# Nanobody variants against an OmpR/PhoB-type domain-containing protein

The target was an OmpR/PhoB-type domain-containing protein from the Alteromonas/Salinimonas group.

Target sequence: MSMHPTSLKYDHTTRTVSNGQGASRVLSPQCAHLLELFLTQENHIVTRKQMREVIWRHNIVSEDMINHLICRLRKELKTLPGETCWQIEAIPKVGYRMLLTEQEKHDIKYWLHRCGSWFSGSE

Starting nanobody, numbered sequentially rather than by an antibody scheme: EVQLVESGGGLVQPGRSLTLSCAASGVDIFLFIMGWYRQAPGKQRELVAAIRASRTNYADSVKGRFTISRDNAKNSIYLQMNSLRPEDTALYYCAAEGLYSDSEYWGQGTQVTVSS

In silico complex, binder last:
């Protein structure tokens, strides 16, 4: 048996993360919301302002509350076994960036070069 | 439940334009690579255009004539088809491939017929 490439997977309907290396984990609602915010930004950069507006939906949110939520997301993601396929780094004066192990299917040109596999239903 | 619903197909004359729409429900299309495929009678289904976030790519046969776009507020993608030719006649499908999941979804298709 060969190992599959490690990458982060997320099912938004069940709030479940996995990495194809074993167990999966259901994220707490607020952590799931933050992960979704990261995944829906083109560069995976989320500003502190976006976090306040999207997660809490108001501006009365301390820096400590933001930092605590980031810490909590890291903690929940660390429960996935195996090789780490994500990082969340602070960007001074901006917010945070999530770094993910890239897969071939994340490259739009991949789909045009692999059009046969879509027609065969091999996904 | 995830659904992709295409609309906007029809019969048009060569050289004319048509816009296809695909409305998604049950998922946020930001989490997917979205695409338009087409299948002519007796032919294999082929990818026409794909979009991920702000990046797009096209089959060579449609470059310069077709434009894929996304409207996040409506959770929808579109295919603007200009300078239509008889060889563009096909059943056009909307499809979604999960960026972070193994999910794959297909619409029912909308017929485009380009004929004099």
């Amino acid at each position: 048996m060969s190992m599959h490439p490690t990458s982060l997977k997320y099912d938004h309907t069940t709030r479940t993360v996995s990495n194809g290396q074993g167990a999966s984990r259901v994220l707490s609602p607020q952590c799931a919301h933050l992960l979704e915010l990261f995944l829906t930004q083109e560069n995976h950069i989320v500003t502190r302002k976006q976090m306040r507006e999207v997660i809490w939906r108001h501006n009365i949110v301390s820096e400590d509350m933001i930092n605590h939520l980031i810490c909590r997301l890291r903690k929940e993601l660390k429960t996935l076994p195996g090789e780490t396929c994500w990082q969340i780094e602070a960007i001074p004066k901006v917010g945070y960036r999530m770094l993910l192990t890239e897969q071939e299917k994340h490259d739009i040109k991949y789909w045009l070069h692999r059009c046969g596999s879509w027609f065969s239903g091999s996904e | 439940e995830v659904q992709l619903v295409e609309s906007g197909g029809g019969l048009v004359q060569p050289g004319r334009s048509l816009t296809l729409s695909c409305a998604a429900s049950g998922v946020d299309i930001f989490l997917f690579i979205m695409g338009w495929y087409r299948q002519a009678p007796g032919k294999q289904r082929e990818l026409v255009a794909a979009i991920r976030a702000s990046r797009t790519n096209y089959a060579d046969s449609v470059k310069g004539r077709f434009t894929i776009s996304r409207d996040n507020a409506k959770n929808s993608i579109y295919l603007q088809m200009n300078s239509l030719r008889p060889e563009d006649t096909a059943l056009y499908y909307c499809a979604a491939e999960g960026l972070y999941s193994d999910s794959e979804y297909w619409g029912q298709g909308t017929q485009v017929t380009v004929s004099s």

All structures and changes in binding described here came from computation, not from experiment.

## L99I

The starting nanobody served as the first baseline. Its L99, in CDR3, lay against the target's H106 and hydrogen-bonded to it through the backbone. Swapping in isoleucine was predicted to be harmless, but brought no gain and was not kept. I99 lost both contacts and only grazed the target's Q103 and K105. The binder's Y100 also left H106, while its A50 reached target W111. These H106 contacts therefore seemed dispensable here.

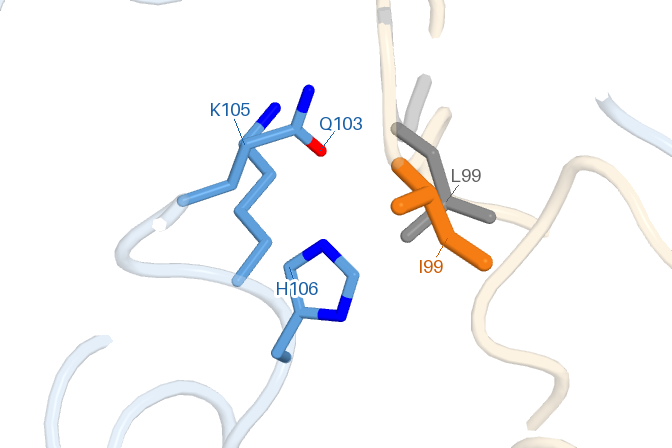
L99I with target Q103, K105 and H106, showing the old side chain in gray, the new one in orange and target residues in blue. Dashes in these pictures mark polar contacts in a single prediction; the text follows the consensus of the predictions, so the two can differ.

## G98A

G98 in CDR3 made a backbone hydrogen bond to the target's K105. Alanine, just one methyl group larger, was predicted to impair binding, and the baseline stood. The mutant could not be placed reliably on the target. The loop may have lacked room for a side chain, or needed a backbone shape that glycine adopts most easily.

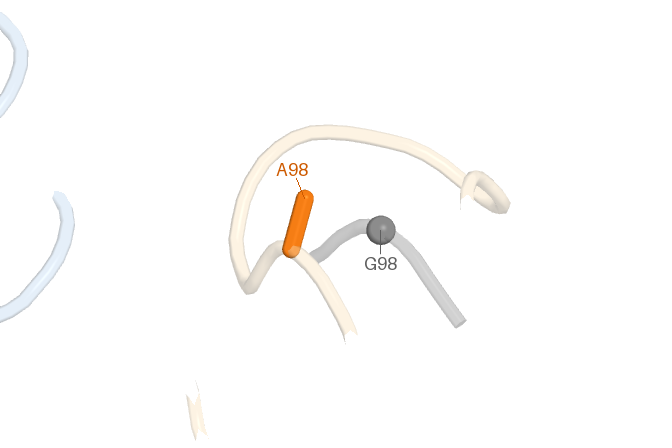
G98A, with no target residue near enough to be drawn.

## S54F

In CDR2, S54 formed a hydrogen bond with the target's E42. Phenylalanine here was predicted to be harmful and was dropped. No dependable model of the complex emerged, but a phenyl ring cannot replace a hydroxyl as a hydrogen-bond donor, and it probably made a poor neighbor for a carboxylate.

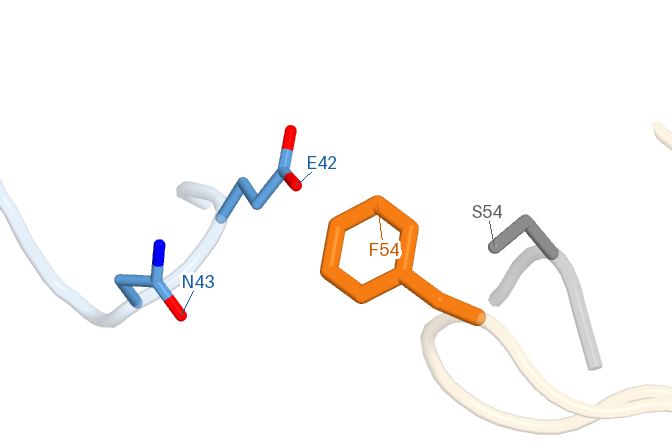
S54F beside target E42 and N43.

## V27F/I33T

This mutant changed two CDR1 residues: V27, which brushed the target's H12, and I33, which rested on its W111. The pair was predicted to impair binding, so neither swap was kept. The new contacts were uncertain. Threonine may have offered the tryptophan too little nonpolar surface, though the added bulk at position 27 could equally have been responsible.

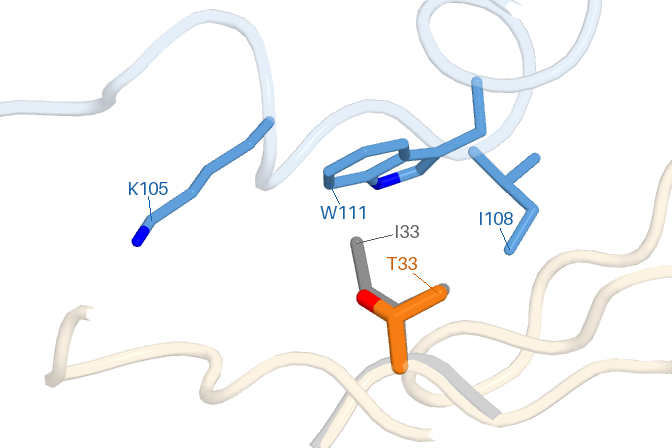
I33T, with the mutant laid onto the baseline's pose, near target K105, I108 and W111.

## S54K/E97F

Lysine replaced S54, the partner of target E42, and phenylalanine replaced E97 of CDR3, which lay against target W111 and W118. Together they were predicted to leave binding about the same, and the baseline was retained. K54 touched E42 without the hydrogen bond, and F97 met the target's W111 and C115. The nanobody shifted, separating its L47 from target L112 and its A50 and N57 from target I108. Aromatic packing may have offset these losses.

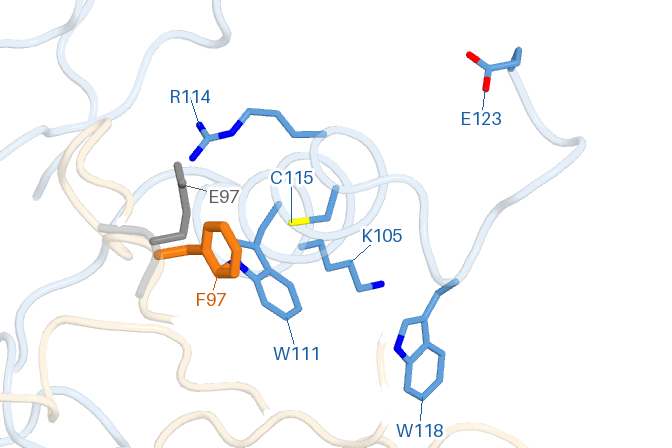
E97F among target residues including W111, R114, C115 and W118.

## I33L/L99S

The binder's I33 contacted target W111, while its L99 contacted target H106. Changing them to leucine and serine was predicted to be harmful, and the mutant was set aside. Its position on the target was unresolved. Leucine branches differently from isoleucine and serine removes most of a nonpolar side chain, so either swap could have loosened the fit.

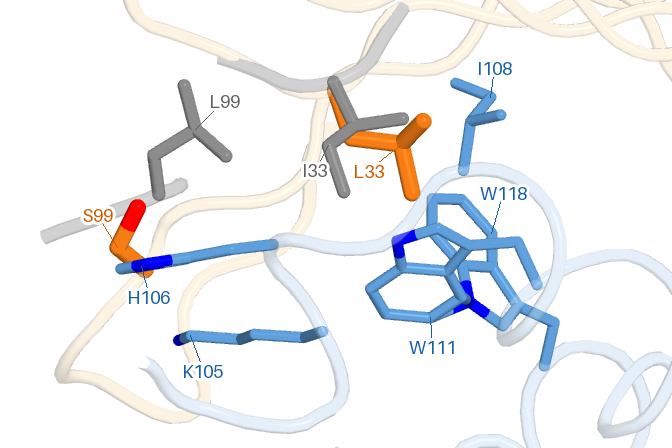
I33L/L99S overlaid on the baseline's pose, with target K105, H106, I108, W111 and W118.

## S54N

Asparagine took the place of the CDR2 serine that bonded to target E42. The swap was predicted to be harmless, and the baseline did not change. N54 preserved the hydrogen bond. Set beside S54F, this suggested that the site accepted a somewhat larger residue if it was polar.

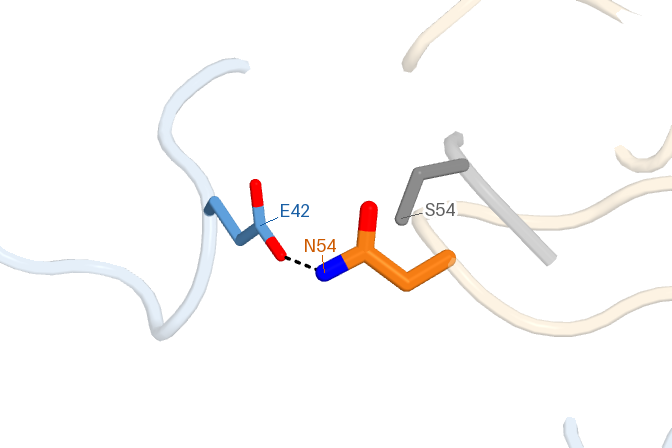
S54N next to target E42.

## R55V

R55 in CDR2 made only glancing contact with the target's H106 and I108. With valine there, predicted binding was much the same, and arginine stayed. V55 just reached I108. The long, charged side chain apparently contributed little in this baseline.

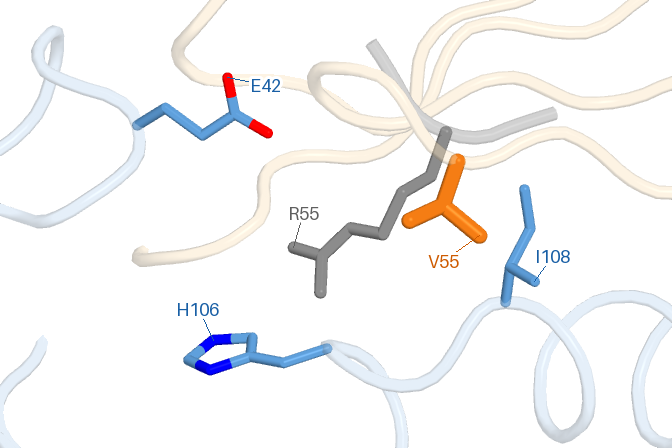
R55V with target E42, H106 and I108.

## D28K/R52Y

D28 in CDR1 scarcely reached the target's T40, whereas R52 in CDR2 lay along target H106 and hydrogen-bonded to its backbone. The double swap was predicted to impair binding and was discarded. No trustworthy arrangement of the complex was found. Losing arginine's hydrogen bond was a plausible cause, but it could not be separated from the charge reversal at position 28.

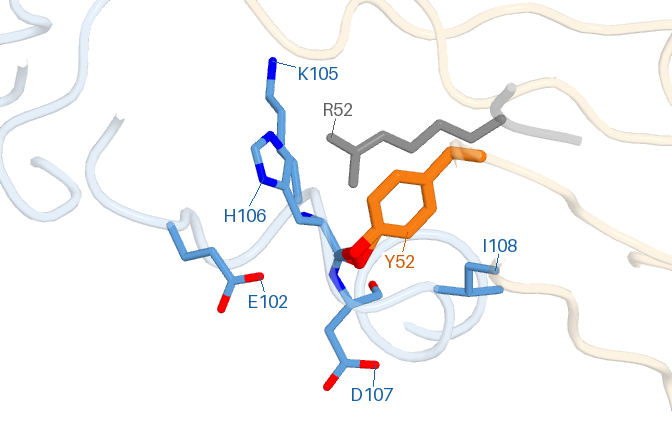
R52Y near target E102, K105, H106, D107 and I108.

## L99R

Here the CDR3 leucine beside target H106 became arginine. This was predicted to be harmful, so leucine remained. The mutant's contacts could not be assigned. Since isoleucine had been tolerated, the position probably preferred a medium-sized nonpolar residue, and a positive charge near the target's K105 may have been unwelcome.

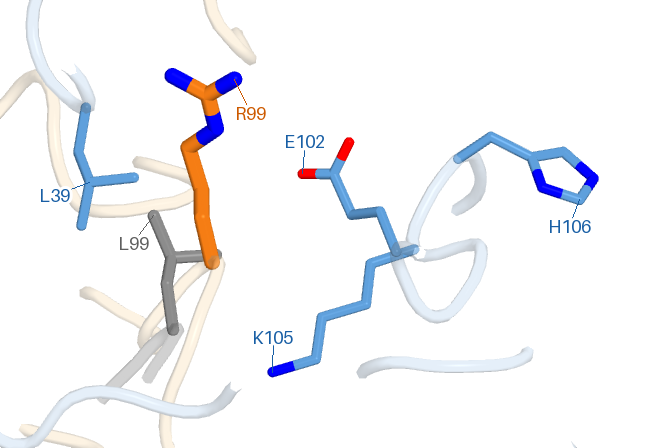
L99R with target L39, E102, K105 and H106.

## A53Y/S54N

Both of these CDR2 residues faced the target's E42, A53 touching it and S54 hydrogen-bonding to it. The pair was predicted to improve binding, and this mutant became the baseline.

Y53 stayed against E42 and added a hydrogen bond to the backbone of target L39, while N54 maintained the bond to E42. The backbone of binder G26 gained a hydrogen bond to target H12, although binder L47 parted from target L112, and binder A50 and N57 from target I108. Because S54N alone had been neutral, tyrosine was the likelier source of the gain, reaching a backbone group that alanine could not. Cooperation between the swaps remained possible.

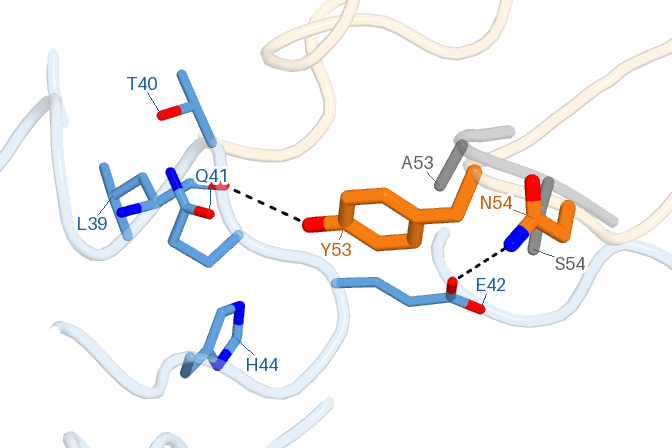
A53Y/S54N with target L39, T40, Q41, E42 and H44.

## G98Q

In the new baseline, the backbone of G98 still bonded to target K105. Glutamine was predicted to impair binding severely and was rejected. The complex could not be modelled with confidence. As with alanine, crowding or backbone strain in CDR3 was a reasonable explanation.

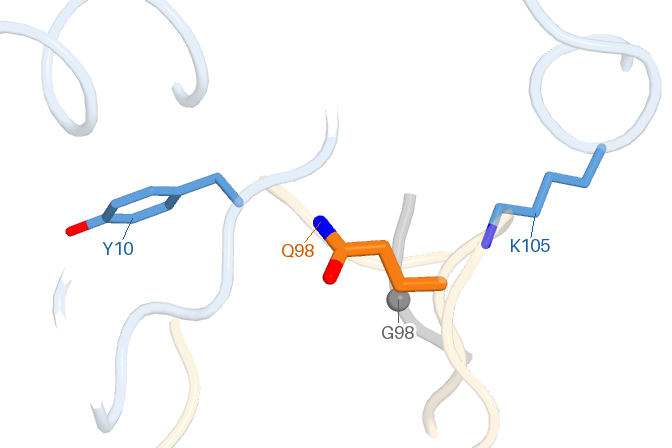
G98Q superimposed on the baseline's pose, beside target K105.

## I33V/N57K

I33 in CDR1 and N57 in CDR2 touched neighboring residues of a target helix, W111 and L112 respectively. Replacing them with valine and lysine was predicted to be very harmful, leaving the baseline in place. No reliable structure showed why. Valine may have left a gap, or lysine may have brought charge onto a nonpolar patch. All three mutants altering I33 had fared poorly, but each carried a second swap.

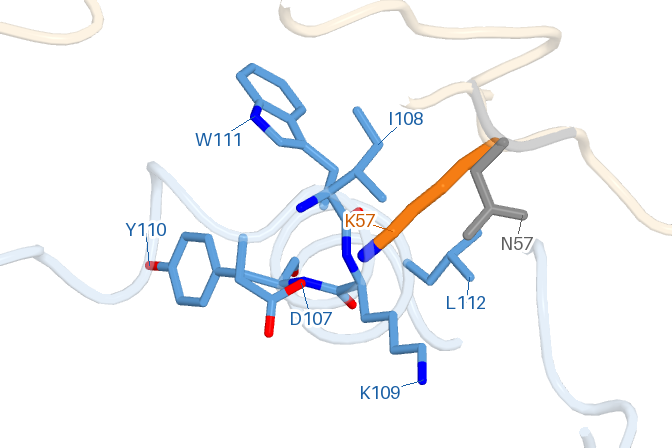
N57K, with the mutant laid onto the baseline's pose, alongside target D107 through L112.

## G26S/Y100V

G26 in CDR1 bonded through its backbone to target H12. Y100 in CDR3 paired backbone to backbone with target Y10, nestled against the target's L39, L100 and H106, and hydrogen-bonded to its H44. The two swaps were predicted to impair binding greatly and were not adopted. The mutant had no well-defined placement. Valine lacks tyrosine's reach and hydroxyl, which could explain the loss, though removing the glycine may also have mattered.

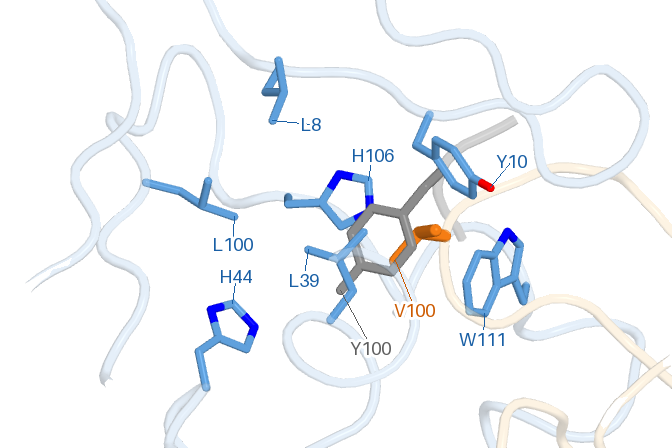
Y100V among target residues including Y10, L39, H44, L100 and H106.

## N57S

N57 in CDR2 leaned on the target's L112. Shortening it to serine was predicted to be harmless, and the baseline kept asparagine. S57 touched both L112 and target I108, so a small, uncharged residue seemed sufficient beside this helix.

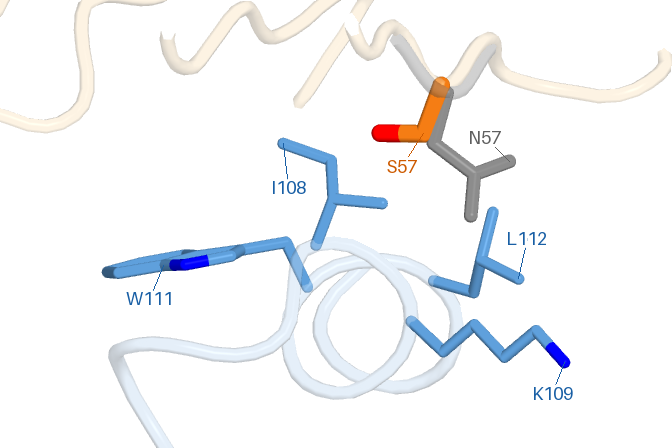
N57S with target I108, K109, W111 and L112.

## G98I

This swap put isoleucine in place of the CDR3 glycine whose backbone bonded to target K105. It was predicted to be highly harmful, and glycine was retained. Again, no credible bound structure resulted. Small, polar and branched nonpolar replacements had all done badly, which pointed to a need for glycine's minimal size or backbone freedom.

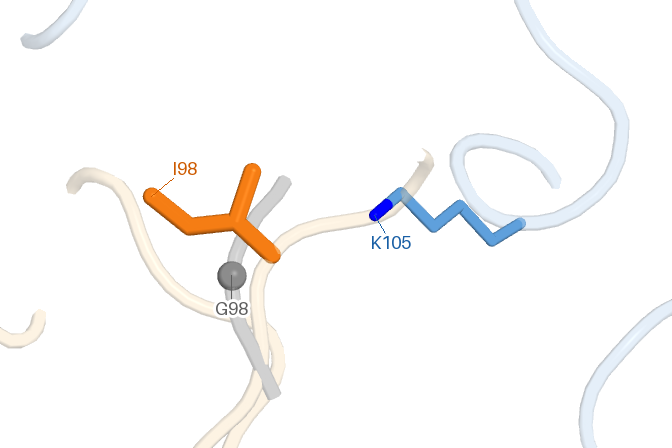
G98I overlaid on the baseline's pose, near target K105.

## F30R

F30 in CDR1 sat against the target's T40. Arginine was predicted to be helpful and joined A53Y/S54N in the baseline. R30 still touched T40, and in the binder's framework Y37 gained contact with target W111 while L47 regained target L112. Arginine can pack with its aliphatic stem while leaving its charge in water, which may have suited this polar part of the target. The local contacts alone did not explain the gain.

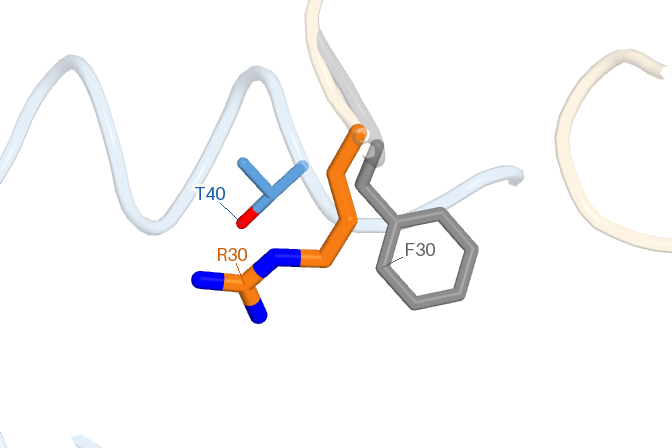
F30R beside target T40.

## F32Y

F32 in CDR1 had no consistent contact with the target. Adding a hydroxyl to make tyrosine was predicted to improve binding, and the swap was carried into the baseline. Y32 both rested against target H12 and hydrogen-bonded to it, and the backbone of binder D28 bonded to the same histidine. The hydroxyl probably gave the existing ring a polar link to H12, helping CDR1 settle there.

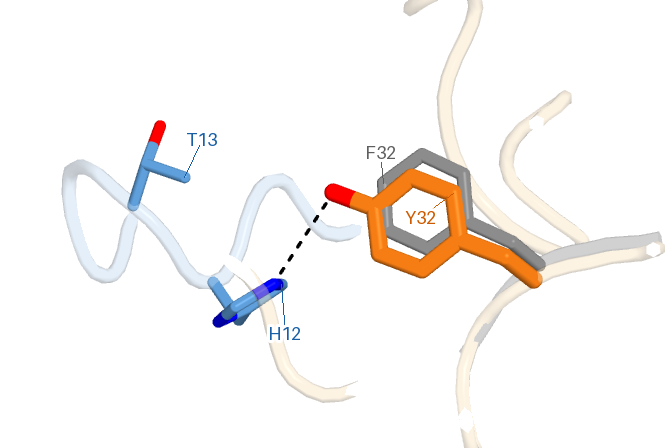
F32Y with target H12 and T13.

## Y100L

In this baseline, the binder's Y100 paired with the backbone of target Y10, touched the target's L39 and H106, and hydrogen-bonded to its H44. Leucine was predicted to impair binding, so tyrosine stayed.

The new leucine preserved the backbone pairing and contacted the target's K9, Y10, L39 and L100, but lost H44 and H106. Binder Y32 lost its hydrogen bond to target H12, and binder R45 and L47 came away from target F119 and W111, although binder L31 gained target E36. Nonpolar packing apparently could not replace the ring and its hydroxyl.

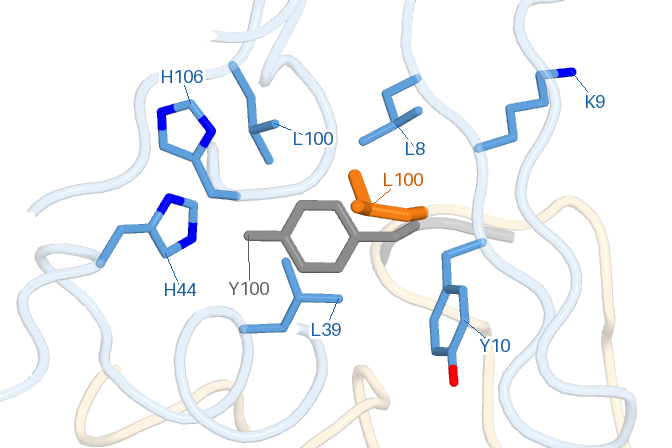
Y100L among target residues including K9, Y10, L39, H44, L100 and H106.

## F30R/F32Y/A53Y/S54N

The best design overall carried these four swaps and was predicted to bind far better than the starting nanobody.

Final sequence: EVQLVESGGGLVQPGRSLTLSCAASGVDIRLYIMGWYRQAPGKQRELVAAIRYNRTNYADSVKGRFTISRDNAKNSIYLQMNSLRPEDTALYYCAAEGLYSDSEYWGQGTQVTVSS

Its interface was modelled with confidence. Some contacts had rearranged: target E42 now formed a salt bridge with binder R55, and N54 was no longer among its steady partners.

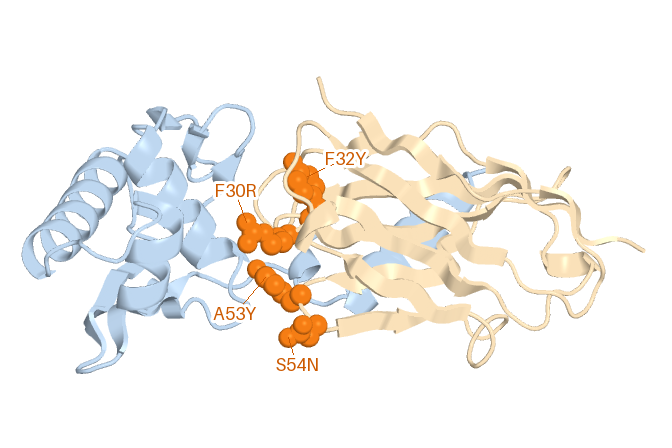
The final complex, with the target in pale blue, the binder in pale orange and the side chains changed by F30R/F32Y/A53Y/S54N as orange spheres.

## What this target wanted from a binder

The predictions favored tyrosines that combined packing with a hydrogen bond: binder Y32 with target H12, Y53 with the backbone of target L39, and Y100 with target H44. They also preferred arginine to phenylalanine at binder position 30, beside target T40.

Around the target's K105 and H106, they favored glycine at binder position 98 and leucine or isoleucine at 99. Binder R52 held the backbone of H106, while binder D102 formed salt bridges with target K9 and K105, and binder E97 with target R114. The target's nonpolar helical face, including I108, W111, L112 and F119, was covered by the binder's I33, A50 and N57 and by framework residues Y37, R45, L47 and W106. Keeping I33 and R52 looked prudent, though the evidence came only from double swaps.

Binder positions 54, 55 and 57 were more forgiving when tested, accepting asparagine, valine and serine respectively. The predictions argued against a side chain at 98, arginine at 99, phenylalanine at 54, and an aliphatic residue in place of the tyrosine at 100.